# A nanobody against a Cro/CI family regulator

The surface this nanobody covers combines an exposed strand edge, a cluster of aromatic and aliphatic side chains, and a rim of polar, often acidic loops. It belongs to the prophage MuSo1 Cro/CI family transcriptional regulator from an unclassified Marinomonas.

Target sequence: MTLDSNSRDIAMYARGDSMEPTIYSGDSLVIDKTMSSVTSDGGIYVINYDGELFVQRVQKQFHGTVEITSDNKNYGDIVIPSSDLNTLRIIGRVVWSGHPMI

Starting nanobody: QVQLQESGGGLVQAGDSLRLSCAASGRTFSNYWMGWFRQAPGKEREFVAASRGAIKYADSVKGRFTISRNNAKNTVYLQMNSLKPEDTAVYYCVATTKKLGLGKFEPEDFDYWGQGTQVTVSS

The predicted pose of the binder on its target:
């Protein structure tokens, strides 16, 4: 697969089931690191939360609040107020996902 | 010696509201997760909500339950609105000093447990 070949895209593999059925463990992800600001429309991002990396759905809400949701309903959602945003860093936006057929 | 003391449980009708409180003693939890699990008869303990600044809710209670804290009193609250018979359970106050991530919160993640308070919602 050919992507924009600048140095700002990275590839990685998803781990865990928190984003099922959207992303399965072992899926390949392409991340655009230039997309490190969360929008009100939201998207799927690679984030660092309190020192650990995650792939989650992230949406900016009013008053600087950020909501982090798992597409797997068994995981629950997290709301981070603006006063606690120092625990959260956006690495980049997932712009493609897929898995090998074999 | 850390102790968690729940209060505010009781018998209510479906659609009613109830507020649980949990006071911690023996140490401060201001910057640590405090929250609630529940256990219905014959079922496993189920995560309900927790707060450390960031707030996490189980999907089954989001929009109906609100967690809040009074750090000066070392106390966590659970406001339960629009109660359903399915909410009937023993509610346990929980706390931990572990650094929990965004994964599922499981009972073994929490070091401290209260004795529980019964909430019964009749139809």
């Amino acid at each position: 697969m050919t992507l924009d070949s600048n140095s700002r895209d990275i590839a990685m593999y998803a781990r865990g089931d928190s984003m099922e059925p959207t992303i399965y463990s072992g899926d390949s992800l392409v991340i655009d690191k230039t997309m490190s600001s969360v929008t009100s429309d939201g998207g799927i991002y690679v984030i660092n939360y309190d020192g650990e990396l995650f792939v989650q759905r992230v949406q900016k809400q009013f008053h600087g609040t950020v909501e982090i949701t798992s597409d797997n309903k068994n995981y629950g959602d997290i709301v981070i107020p603006s006063s606690d945003l120092n625990t959260l860093r956006i690495i980049g936006r997932v712009v493609w996902s897929g898995h090998p057929m074999i | 010696q850390v102790q968690l003391q729940e209060s505010g449980g009781g018998l209510v009708q479906a659609g009613d509201s109830l507020r649980l409180s949990c006071a911690a003693s023996g140490r401060t939890f201001s910057n640590y997760w405090m929250g609630w699990f529940r256990q219905a008869p014959g079922k496993e303990r189920e995560f309900v909500a927790a707060s450390r600044g960031a707030i996490k809710y189980a999907d089954s209670v989001k929009g109906r339950f609100t967690i809040s804290r009074n750090n000066a009193k070392n106390t966590v609250y659970l406001q339960m609105n629009s109660l359903k018979p399915e909410d009937t359970a023993v509610y346990y106050c929980v706390a931990t000093t572990k650094k929990l991530g965004l994964g599922k919160f499981e009972p073994e993640d929490f070091d401290y447990w209260g004795q529980g308070t019964q909430v019964t919602v009749s139809s």

Numbering runs sequentially along each chain and follows no antibody scheme. Every structure and effect described here comes from computational prediction, with nothing measured.

At the start, the binder's CDR2 loop lies along the strand edge, where its Ile55 and Tyr57 make backbone hydrogen bonds with target Val79 and Asp77. CDR3 covers the hydrophobic cluster. Each variant is made from the best design so far, called the parent, and replaces it only by improving on it.

## CDR3 and the hydrophobic cluster

In terms of predicted binding, Leu102 to Lys is a step backward from the parent. The leucine rests against target Tyr49, Phe54 and Ile78, an oily setting that probably suits a charge poorly. The variant cannot be placed reliably on the target, so its contacts are unknown.

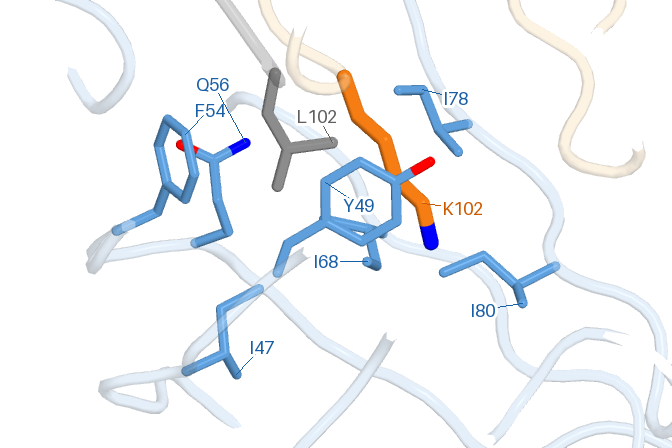
Leu102 to Lys overlaid on the parent's pose, with the old side chain gray, the new one orange, and target residues including Tyr49, Phe54 and Ile78 blue. The close-ups each come from a single predicted structure, whose polar contacts are dashed; the text goes by what most predictions agree on, which may be fewer bonds.

Gly103 to Glu gives a worse predicted binder. The glycine only grazes target Tyr75, and the variant's position is uncertain. A long acidic side chain may be hard to accommodate here.

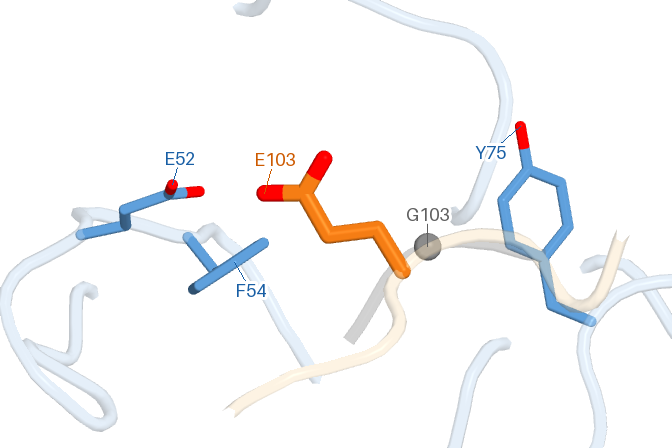
Gly103 to Glu on the parent's pose, near target Glu52, Phe54 and Tyr75.

## CDR2 and the strand edge

Lys56 to Gln with Lys104 to Phe is likely a setback. In the parent, Lys56 hydrogen-bonds to the backbone of target Tyr75 and touches Ile78, while Lys104 lies against target Asn74 and Tyr75. No dependable pose emerges, and either mutation could be responsible.

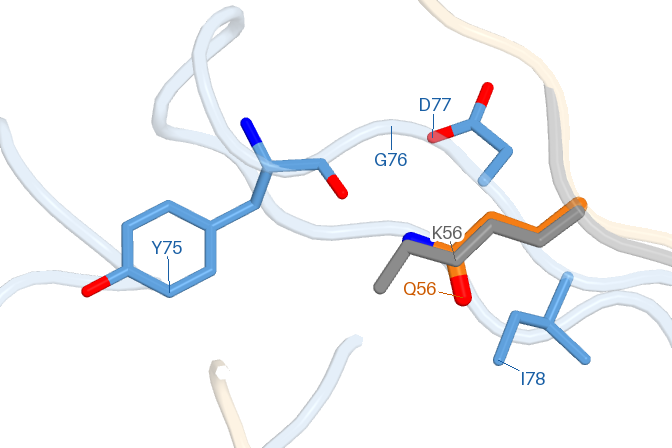
Lys56 to Gln on the parent's pose, beside target Tyr75 through Ile78.

Ala54 to Asp with Leu102 to Ile seems to hurt modelled binding. The Ala54 backbone hydrogen-bonds to target Asp84, so an aspartate there might be repelled. Isoleucine might also fit the hydrophobic cluster less well, but the complex is too uncertain to tell.

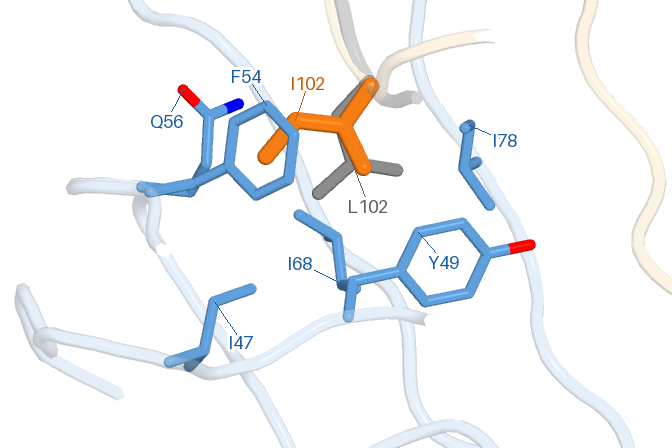
Leu102 to Ile on the parent's pose, among target Tyr49, Phe54 and Ile78.

With Gly53 to Tyr and Tyr57 to Asp, computed binding comes out weaker than the parent's. Gly53 brushes target Pro81 and Asp84, and Tyr57 pairs with the target backbone at Asp77. The new contacts are unresolved, though crowding at one site and repulsion at the other are plausible.

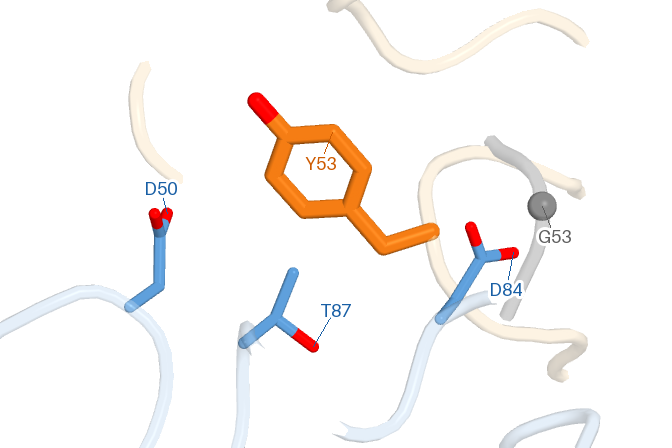
Gly53 to Tyr near target Asp50, Asp84 and Thr87.

For predicted binding, Asp59 to Gln is an improvement over the parent. The aspartate sits close to the like charge of target Asp77. Glutamine instead hydrogen-bonds to that residue and to the target's Tyr75 backbone, and leans on its Lys73. Trading repulsion for hydrogen bonds probably explains the gain, and this variant becomes the parent.

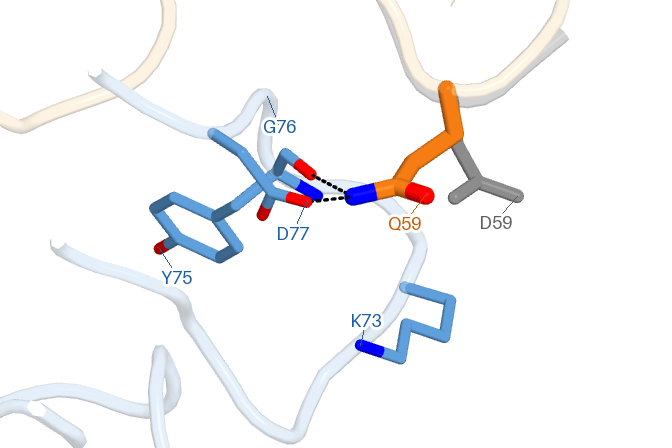
Asp59 to Gln with target Lys73, Tyr75 and Asp77.

## Around the polar rim

Gly53 to Leu with Gly103 to Glu makes a far worse binder in the prediction. Both glycines make only glancing contact, and the variant finds no trustworthy pose. Their small size or flexibility may be what matters.

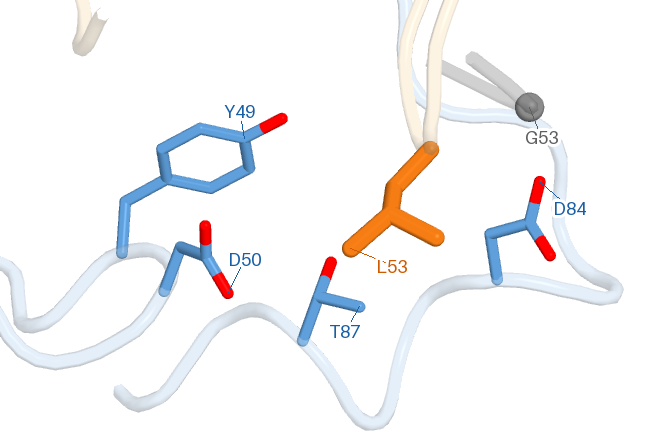
Gly53 to Leu near target Tyr49, Asp50 and Asp84.

Lys56 to Tyr with Gln59 to Asp is likely a major setback. It replaces a lysine lying on target Gly76 and Ile78 and restores the acid that sat near target Asp77. Renewed repulsion may contribute, but the placement is unclear and the tyrosine's share unknown.

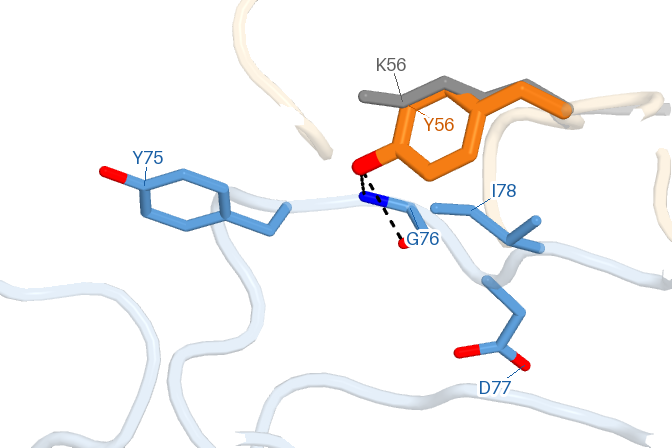
Lys56 to Tyr beside target Gly76, Asp77 and Ile78.

Arg52 to Tyr with Lys99 to Tyr seems to hurt predicted binding badly. Both original residues engage target Asp50, the arginine through a salt bridge and the lysine through a hydrogen bond to its backbone. Without a reliable pose, lost charge and added bulk are both suspects.

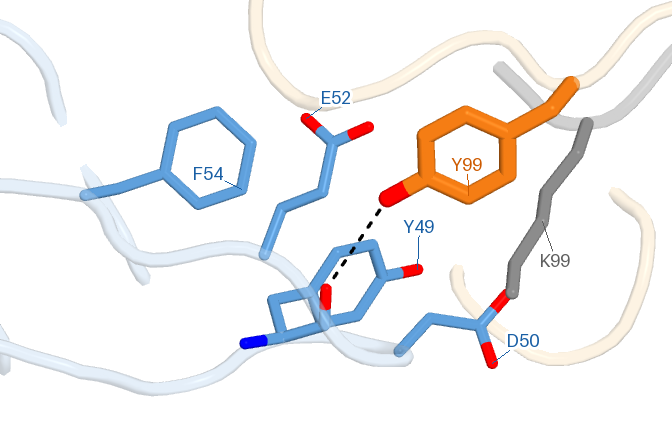
Lys99 to Tyr near target Tyr49, Asp50 and Glu52.

With Gly103 to Arg and Lys104 to Arg, modelled binding comes out about equal to the parent's. Arg103 skims target Tyr75 as glycine does, and Arg104 preserves the contacts with target Asn74 and Tyr75. Position 103 can evidently hold a large residue, but neither mutation is kept.

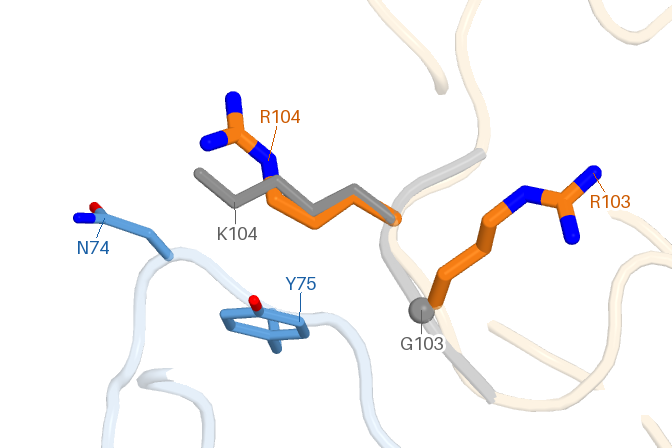
Gly103 to Arg and Lys104 to Arg beside target Asn74 and Tyr75.

## Where CDR2 and CDR3 meet

In terms of computed binding, Tyr57 to Trp with Gly103 to Asn improves on the parent. Trp57 keeps the backbone bond to target Asp77 and adds contact with Val79, while Asn103 lightly touches target Glu52, Phase54 and Tyr75. The credit cannot be divided, and both mutations carry forward.

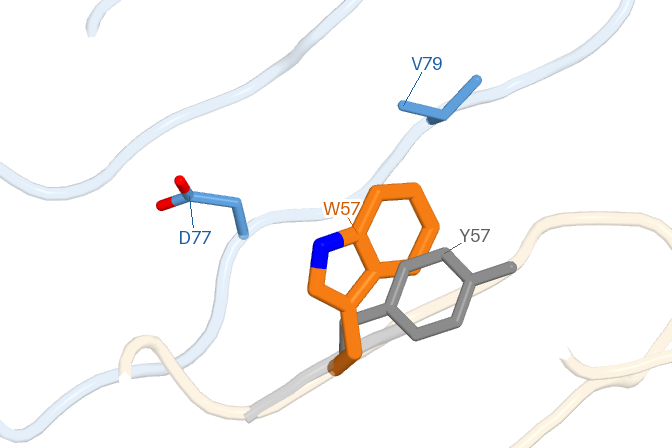
Tyr57 to Trp with target Asp77 and Val79.

Lys56 to Leu with Phe105 to Trp yields a far better predicted binder, which becomes the parent. Leu56 keeps the contact with target Ile78 without bringing a charge, and Trp105 reaches target Gly76, whereas phenylalanine makes no lasting contact. Binder Gln59 gains a hydrogen bond to the target's Ser70 backbone, although binder Arg52 loses its salt bridge. Better hydrophobic packing, from either mutation or both, may be the reason.

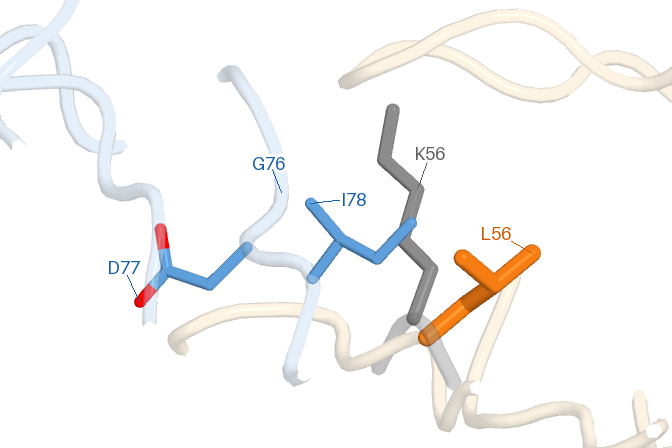
Lys56 to Leu beside target Gly76, Asp77 and Ile78.

Gln59 to Leu is likely a large setback. Leucine still touches target Lys73 and Asp77, but cannot make glutamine's hydrogen bonds to target Ser70, Tyr75 and Asp77. As a lone mutation, it suggests that this site needs hydrogen bonding as well as the absence of negative charge.

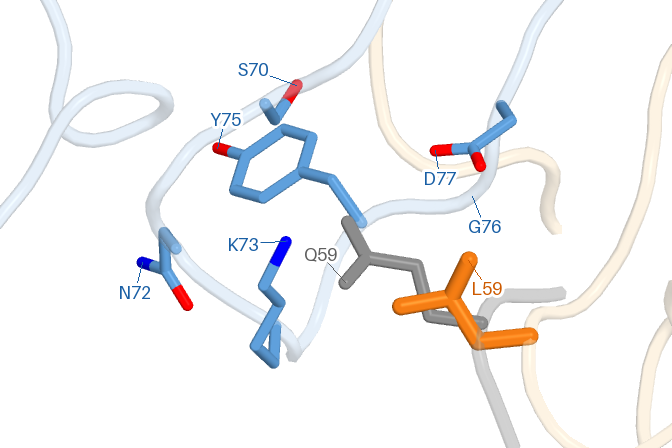
Gln59 to Leu among target Ser70, Lys73, Tyr75 and Asp77.

Ile55 to Ser with Thr97 to Asn seems to weaken predicted binding. Ser55 retains the backbone bond to target Val79, and position 97 makes no consistent contact before or after, so the local contacts offer no explanation. Farther away, binder Gln59 loses its bond to target Ser70.

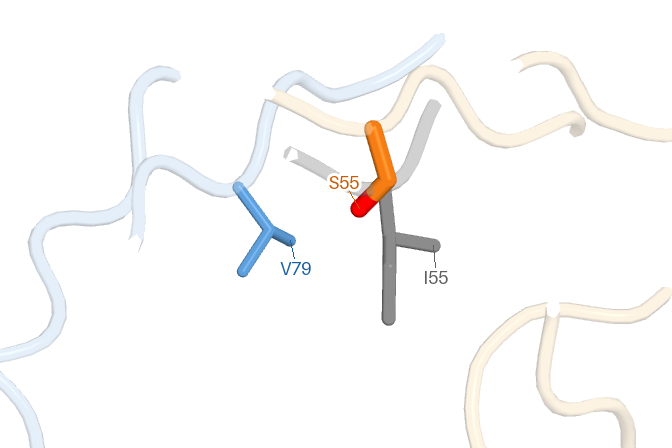
Ile55 to Ser beside target Val79.

## The hydrophobic cluster and its borders

With Leu100 to Arg and Leu102 to Asp, expected binding comes out far weaker than the parent's. Leu100 only brushes target Tyr49, but Leu102 nestles among target Tyr49, Phe54, Gln56, Ile68 and Ile78. Burying an acid there is probably costly, though the pose is unresolved and the arginine may contribute.

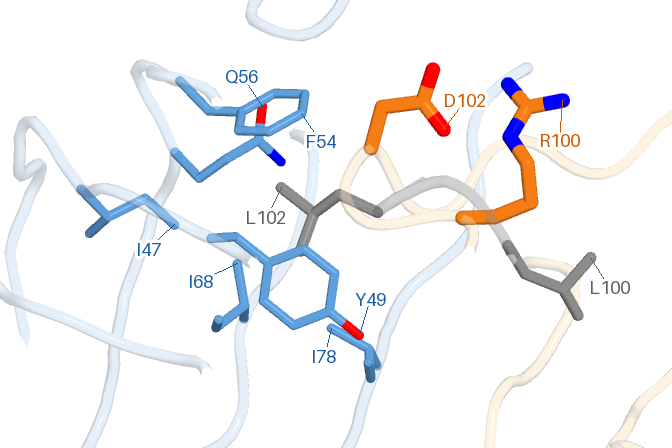
Leu100 to Arg and Leu102 to Asp on the parent's pose, near target Tyr49, Phe54 and Ile78.

For modelled binding, Gly53 to Thr with Leu56 to Ser is a long step backward. Thr53 gains a hydrogen bond to target Tyr49, and Ser56 gains one to the target's Asp77 backbone. However, the leucine's contact with target Ile78 disappears, and binder Ala54 loses its hold on target Ile78, Ile80 and Asp84. The new bonds apparently cannot repay those losses.

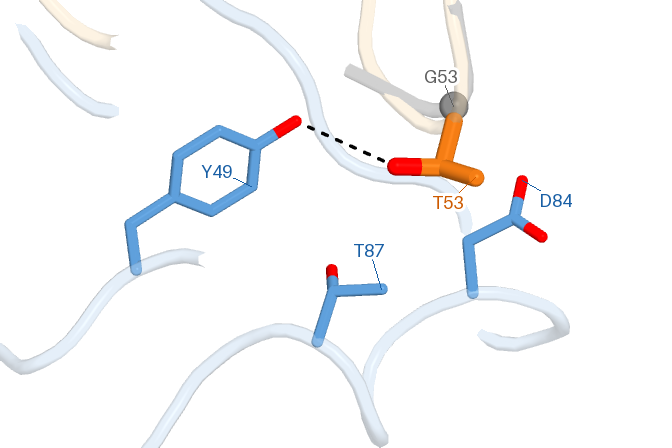
Gly53 to Thr, with the parent overlaid on the variant's pose, near target Tyr49, Asp84 and Thr87.

Lys104 to Val produces a far worse predicted binder. Both side chains touch target Tyr75, so that contact alone does not explain the drop. Binder Ala54 and Gln59 lose contacts, hinting that a short, branched residue shifts how the nanobody sits.

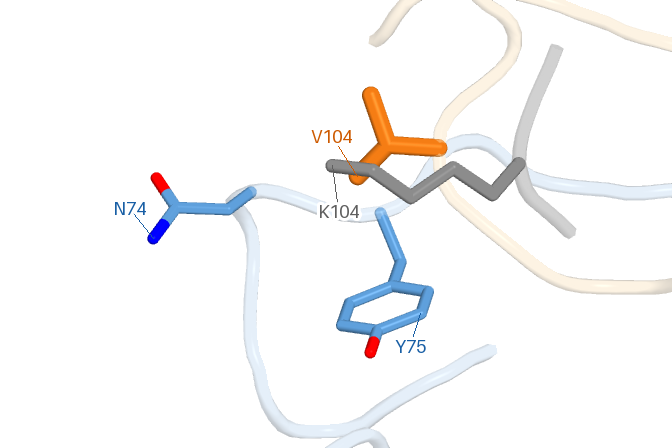
Lys104 to Val beside target Asn74 and Tyr75.

Trp57 to Ser is likely a wash, and tryptophan stays. Both residues make the backbone bond to target Asp77, and in this parent the tryptophan no longer rests steadily on target Val79. The position seems to work mainly through its backbone.

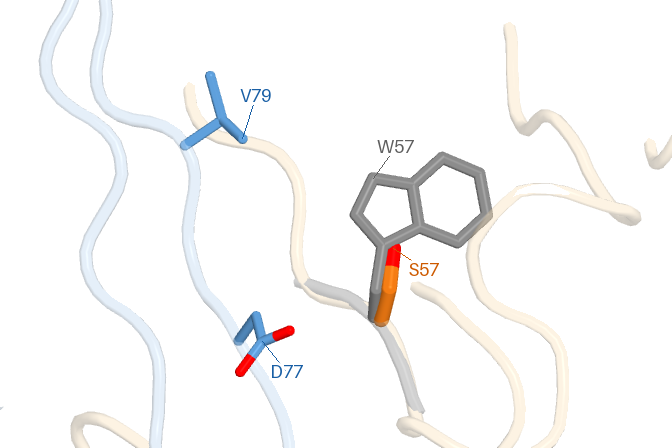
Trp57 to Ser with target Asp77 and Val79.

## The whole interface

The best design carries Lys56 to Leu, Tyr57 to Trp, Asp59 to Gln, Gly103 to Asn and Phe105 to Trp. It is predicted to bind far better than the starting nanobody, with a confidently modelled interface.

Final sequence: QVQLQESGGGLVQAGDSLRLSCAASGRTFSNYWMGWFRQAPGKEREFVAASRGAILWAQSVKGRFTISRNNAKNTVYLQMNSLKPEDTAVYYCVATTKKLGLNKWEPEDFDYWGQGTQVTVSS

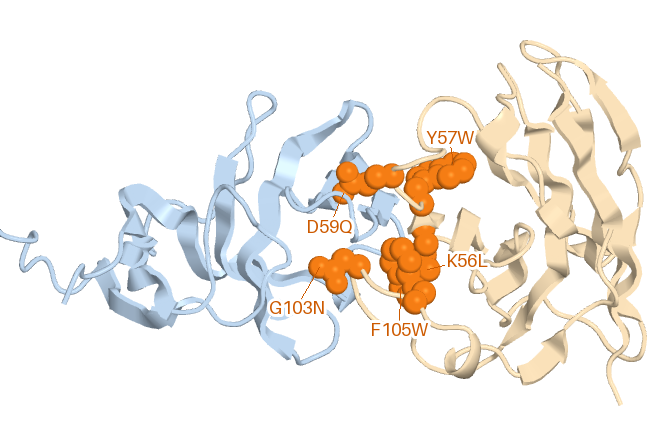
The final complex, with the target pale blue, the binder pale orange, and side chains that differ from the start as orange spheres.

The predictions favor a binder that pairs its backbone with target Asp77 and Val79, through positions 55 and 57, and covers the neighboring hydrophobic cluster with nonpolar side chains. Leu102 sits at the center, with Ala54 and Leu56 also covering target Ile78 and Trp105 resting on target Gly76. The benefit of Leu56 and Trp105 is established only as a pair.

Around that core, they favor well-placed polar groups, most clearly a neutral, hydrogen-bonding glutamine at binder position 59. In the final model, Asn103 also hydrogen-bonds to target Gln56, Ser70 and Gly76, and framework Lys62 forms salt bridges with target Glu67 and Asp77. Binder position 104 appears to prefer a long, basic side chain.

They argue against charge at binder position 102, aspartate or leucine at 59, and valine at 104. Every variant that replaces Gly53 also fares worse, always alongside another mutation, so glycine is the cautious choice there.